User: The target is ADP-ribose pyrophosphatase from Bacilli: MANYIREIRSKVGHMPIFLNAVAGAVVNEQGQLLLQKRTDAGNWSLPGGMMEYGETFVETLQREMKEDAGLLVEPVKALHTFDQGFTTYPNGDQAQIICRFYLVKPVGGSLAEADPKETLALQYFDFDQLPPLFNQQSRDMISFVQAYLQAH

The starting design is a 71-residue minibinder: MRPMMFFGFTPEDVAELRRVAEEVLRKGKISPEEEEILKKYYKKQYGQEAKSDEELKELARAYMRAYKETQ

Where do they meet?

Advisor: The binder's opening loop runs along the target strand around G85 to Y89. Its second helix meets the target near F134, and its third lies against target loops at D40, A41, P90 and N91. All structures and outcomes here are computed and would need confirming by experiment.

User: The first step is V14E/Q48F. Binder V14, in the first helix, rests against target T88 and P90, and loop residue Q48 against target P132. How's binding affected?

Advisor: Very negatively, by prediction, so the start remains the current lead. No reliable bound arrangement emerges. Burying a charge at position 14 could be costly, but either mutation may be responsible.

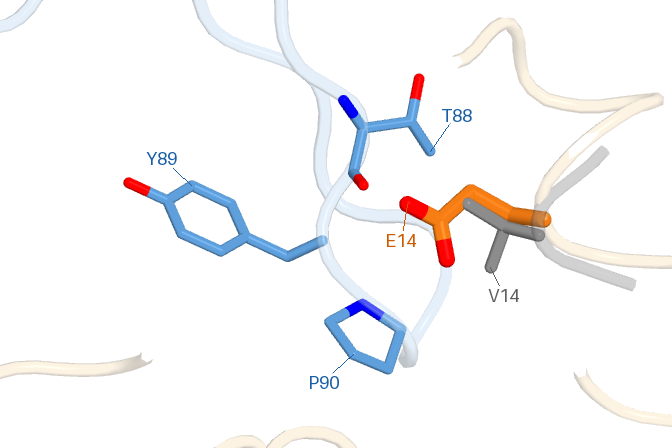
V14E beside target T88, Y89 and P90, with the old side chain gray, the new one orange and target residues blue. In every panel, a dashed line is a polar contact in that particular model; only those that persist from model to model count as bonds in the text.

User: Binder Q45, in the second helix, hydrogen-bonds to the backbone of target F134. If Q45S were the only difference, would binding stay the same?

Advisor: No, it is predicted to increase, and Q45S joins the current lead. Serine sits against target F134 while its backbone hydrogen-bonds to target N135 and R139. The shorter side chain may let the helix settle closer. Elsewhere, binder R2 gains a salt bridge to target E118.

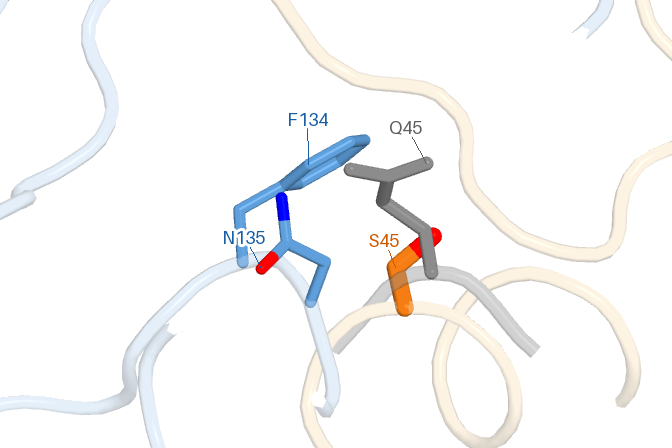
Q45S with target F134 and N135.

User: Neighboring binder Y46 touches target P132, L133 and F134, with a backbone hydrogen bond to R139. Is Y46F better, worse or the same?

Advisor: About the same in predicted binding, so tyrosine stays. Phenylalanine keeps those contacts, suggesting that the hydroxyl adds little.

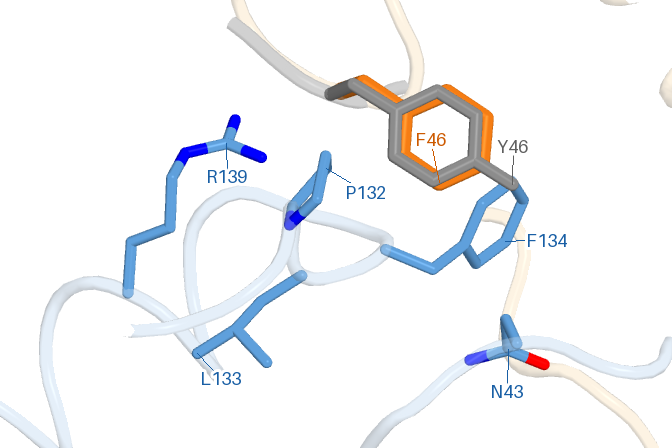
Y46F with target P132, L133, F134 and R139.

User: In the binder's opening loop, P3 only grazes target R38. Summarize the consequence of P3R.

Advisor: Essentially unaltered predicted binding, so it isn't kept. Arginine reaches target Y89 and forms a salt bridge with D93, but binder M5 loses its backbone hydrogen bond to target N135. Gains and losses may cancel.

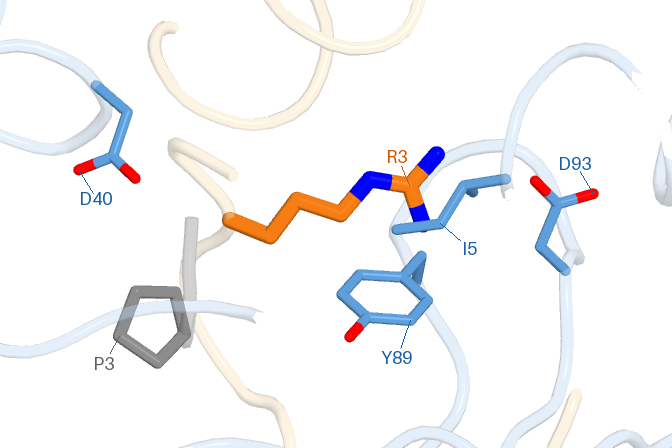
P3R with target Y89 and D93, the old binder overlaid on the new pose.

User: Binder M5 touches target I97 and makes that bond to N135, while Y67, in the third helix, covers target P90 and N91. How does M5L/Y67G affect binding?

Advisor: Negatively, in the prediction, and both are dropped. Leucine shifts to target A41 and F134, glycine scarcely reaches P90, and binder R2 loses its salt bridge. Glycine removes packing surface and tends to destabilize helices, though the rearranged loop could also explain the loss.

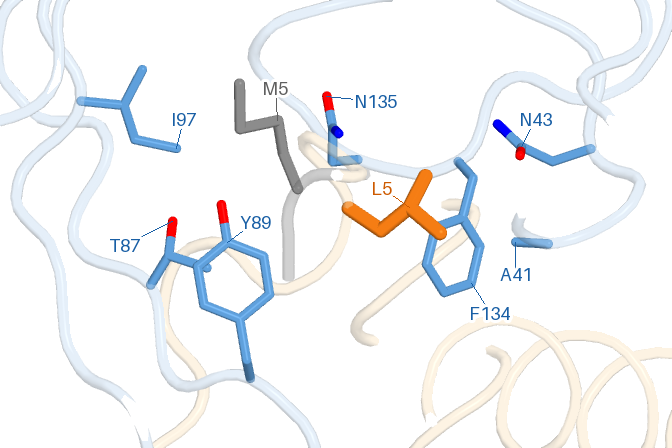
M5L with target A41, I97, F134 and N135.

User: Binder Y63, also in the third helix, leans on target P90. With Y63K alone, would binding hold steady?

Advisor: No, it is expected to fall sharply, so Y63 stays. The binder can no longer be placed with confidence. Aromatic rings stack well against proline, and a flexible, charged lysine probably cannot supply that surface.

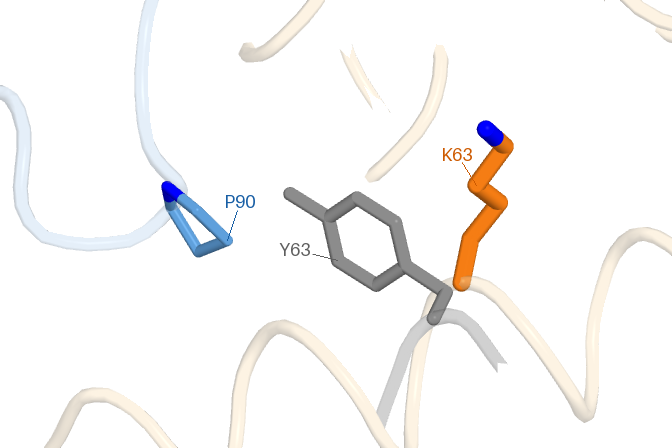
Y63K with target P90.

User: Binder loop residue F7 lies against target G85, T87, I97, N135 and Q137. Is F7G better, worse or the same as the current lead?

Advisor: The same, roughly, as modelled, and it isn't adopted. Glycine merely brushes target F86 and T87, while binder P3 gains contact with target M50. The contacts don't explain why losing the ring costs so little.

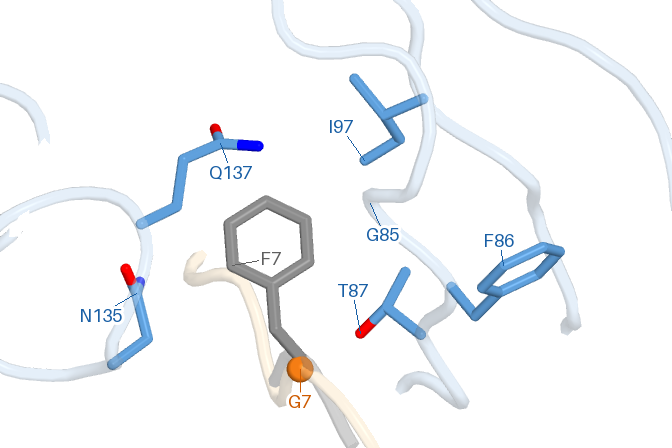
F7G with target G85, F86, T87, I97, N135 and Q137.

User: Binder M5 still touches target I97 and bonds through its backbone to N135. Sum up the effect of M5P.

Advisor: Enhanced predicted binding, making M5P/Q45S the current lead. Proline keeps those contacts and adds target T87 and Y89. Binder F7 and Y63 gain hydrogen bonds to target N135 and P90 respectively, although binder R2 loses its salt bridge. Proline restricts the backbone and may hold the loop in a shape that fits.

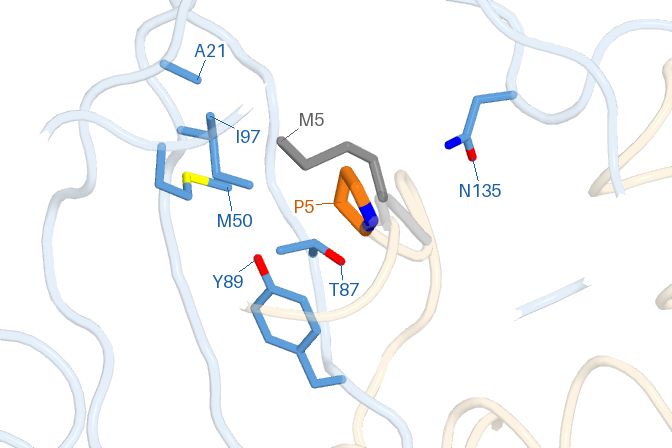
M5P with target T87, Y89, I97 and N135.

User: Binder F7 now has that bond alongside its earlier packing, and loop residue G47 skims target R139. What does F7T/G47P do to binding?

Advisor: It is predicted to weaken it greatly, leaving no dependable complex, so neither is kept. Since position 7 tolerates glycine in the previous lead, I suspect proline distorts the turn after the second helix, but this step doesn't isolate it.

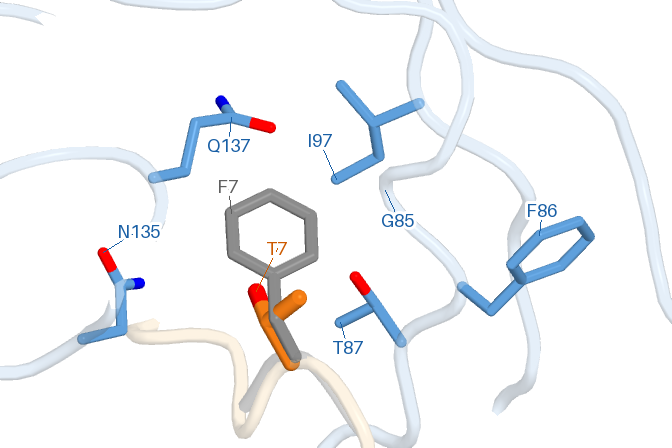
F7T with target G85, T87, I97, N135 and Q137.

User: Binder P3 now rests on target Y89. If P3R were the only change to this lead, would binding remain the same?

Advisor: Yes, approximately, by prediction, so P3 stays. Arginine again touches target Y89 and pairs with D93, while binder P5 loses its Y89 contact. The salt bridge may just repay the cost of taking its charges out of water.

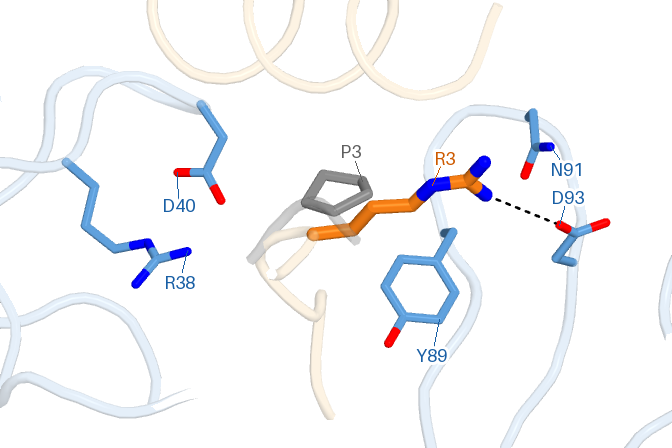
P3R with target R38, Y89 and D93.

User: Binder Y67 covers target P90 and N91. Does Y67L bind better, worse or the same?

Advisor: Much the same, as computed, and the current lead stands. Leucine covers the same residues, so an aromatic ring seems unnecessary here.

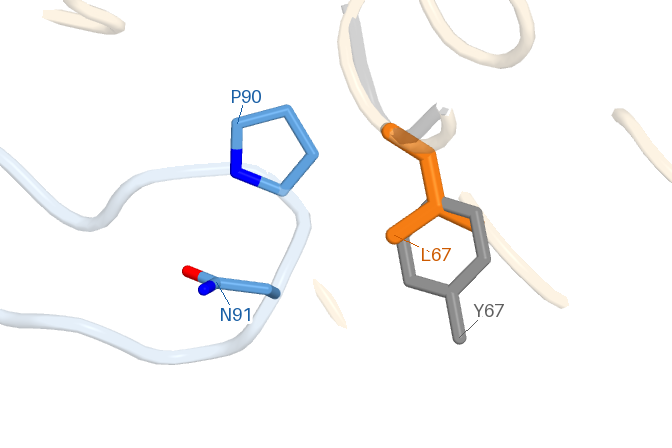
Y67L with target P90 and N91.

User: Binder R2, early in the loop, touches target I5 and M50 but sits near the positively charged target R9. Summarize the result of R2F.

Advisor: No real change in predicted binding, so it is set aside. Phenylalanine meets target I5, L19, M50 and Y89, and its backbone bonds to R38. Why the added packing and removed repulsion bring no gain is unclear.

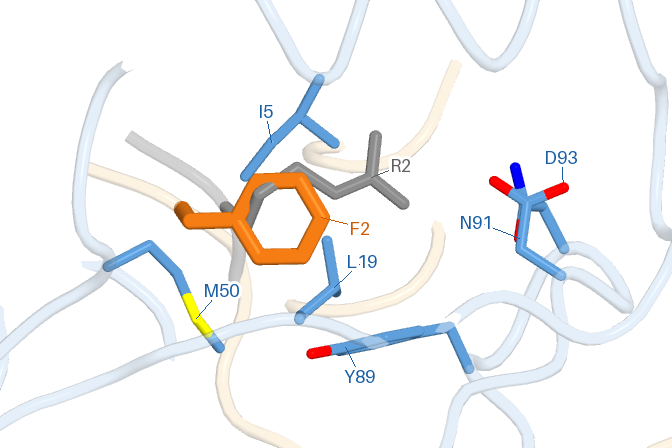
R2F with target I5, L19, M50 and Y89.

User: Binder E69, in the third helix, lies against target D40. How's binding affected by E69H?

Advisor: It isn't, really, in the prediction, and E69 stays. Histidine also touches target D40, suggesting that this contact is fairly indifferent to charge.

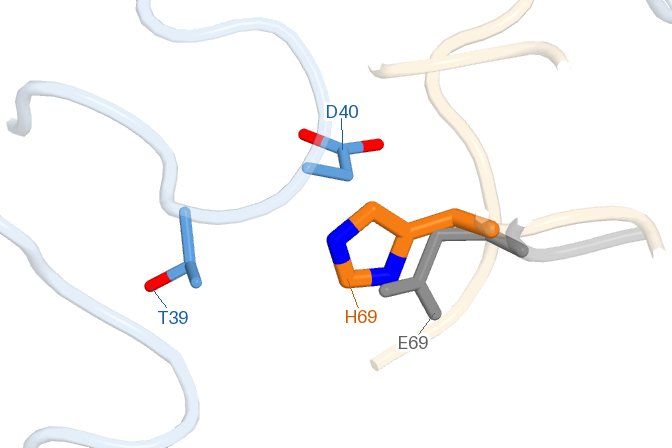
E69H with target T39 and D40.

User: Binder loop residue M4 touches target R38, N43 and F134, with a backbone bond to D40. Binder F7 still spans target G85, T87, I97, N135 and Q137. Would M4R/F7L leave binding unchanged?

Advisor: No, predicted binding drops steeply, and both are discarded. Arginine hydrogen-bonds to the target's S45 but brings positive charge beside target R38. Leucine loses target I97 and the bond to N135, and binder P5 and F6 lose backbone bonds too. Repulsion may dislodge the loop, though neither mutation is tested alone.

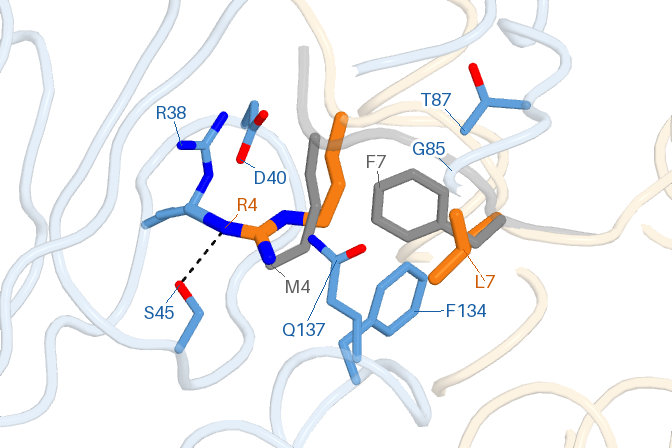
M4R/F7L with target R38, D40, S45, G85, T87, F134 and Q137.

User: At the binder's tip, M1 makes only glancing contact with target E118. Is M1G better, worse or the same?

Advisor: About the same, as modelled, so methionine remains. Glycine makes a backbone hydrogen bond to target E118, perhaps worth little at a mobile chain end.

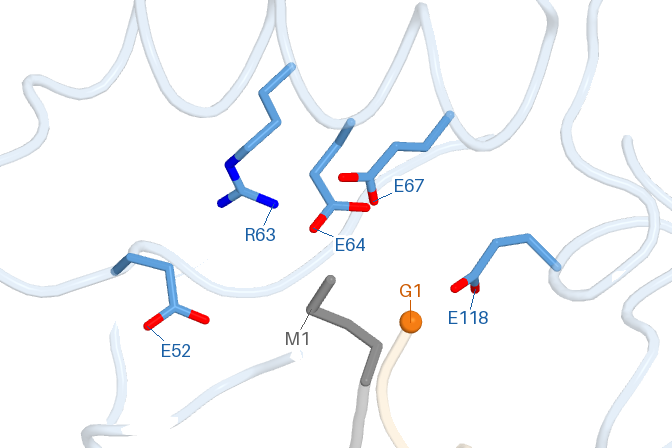
M1G with target E118 and nearby E64 and E67.

User: Binder R2 still touches target I5 and M50 near R9, and binder V14 meets target T88, Y89 and P90. Sum up R2D/V14A.

Advisor: Stronger predicted binding, and both enter the current lead. Aspartate keeps target M50 and bonds through its backbone to R38, while alanine touches only target T88. Some contacts disappear, including binder Y63's hydrogen bond. A negative charge may suit the nearby target arginines, or alanine may ease the fit. Neither can take sole credit, and R2F suggests that removing the positive charge isn't enough.

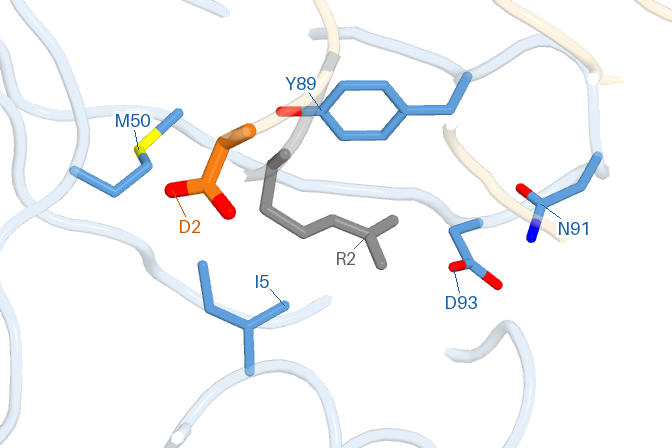
R2D with target I5, M50 and Y89.

User: Binder M1 now nestles against target R38, D40 and E118. How does M1F affect binding?

Advisor: Negatively, by prediction, so M1 stays. Phenylalanine makes only faint contact with target N3 and D40. A rigid ring probably fits this polar patch less readily than flexible methionine.

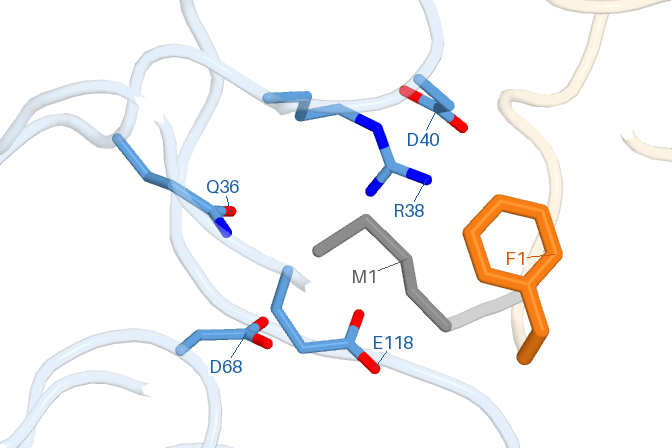
M1F with target R38, D40 and E118.

User: Binder P3 touches target Y89, and binder Y67 touches target P90 and N91. With P3R/Y67L together, would binding stay the same?

Advisor: Yes, it is expected to stay about level, and neither is carried forward. Both retain their packing. Arginine pairs with target D93 but approaches R9, and binder T70 loses its hydrogen bond to target N91, possibly offsetting the salt bridge.

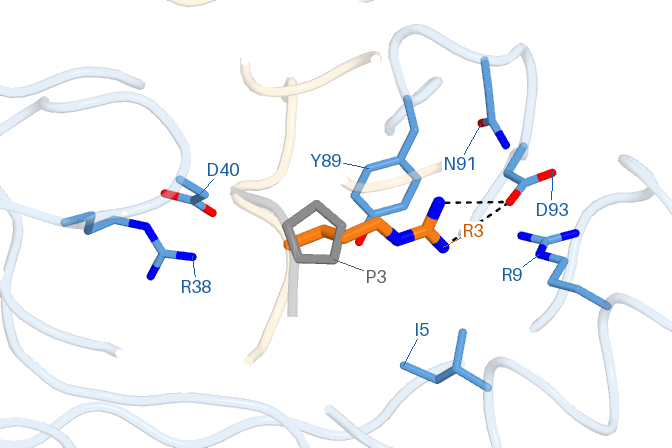
P3R with target R9, Y89 and D93.

User: Which design comes out best overall?

Advisor: R2D/M5P/V14A/Q45S, which has a confidently modelled interface and is predicted to bind far better than the start: MDPMPFFGFTPEDAAELRRVAEEVLRKGKISPEEEEILKKYYKKSYGQEAKSDEELKELARAYMRAYKETQ

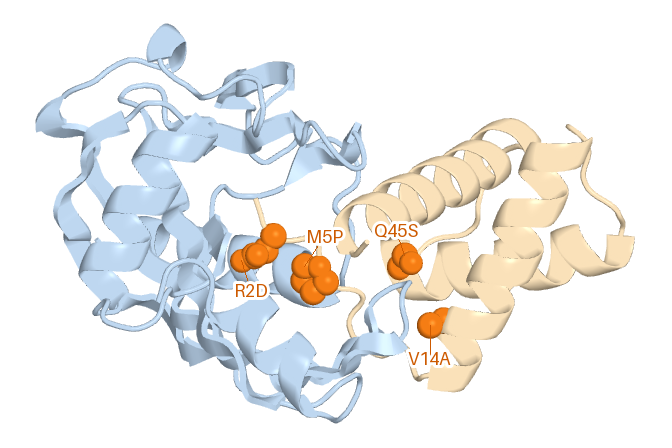
The final complex, with the target pale blue, the binder pale orange and side chains that differ from the start as orange spheres.

User: What does this target want from a binder?

Advisor: The predictions favor an opening loop whose backbone, from positions 5 to 9, hydrogen-bonds to target F86, T87, T88 and N135, with proline at binder position 5. They favor a small serine at binder 45 beside target F134, and tyrosine at 63 against target P90. Aspartate at binder 2 and alanine at 14 help as a pair. Binder 46 accepts tyrosine or phenylalanine, and 67 tyrosine or leucine.

They disfavor lysine at binder 63 and phenylalanine at 1. Glutamate at 14, arginine at 4, proline at 47 and glycine at 67 are suspect, though each appears only alongside another mutation. Extra contacts alone are a poor guide, since neither the salt bridge to target D93 nor added packing at binder 2 improves predicted binding.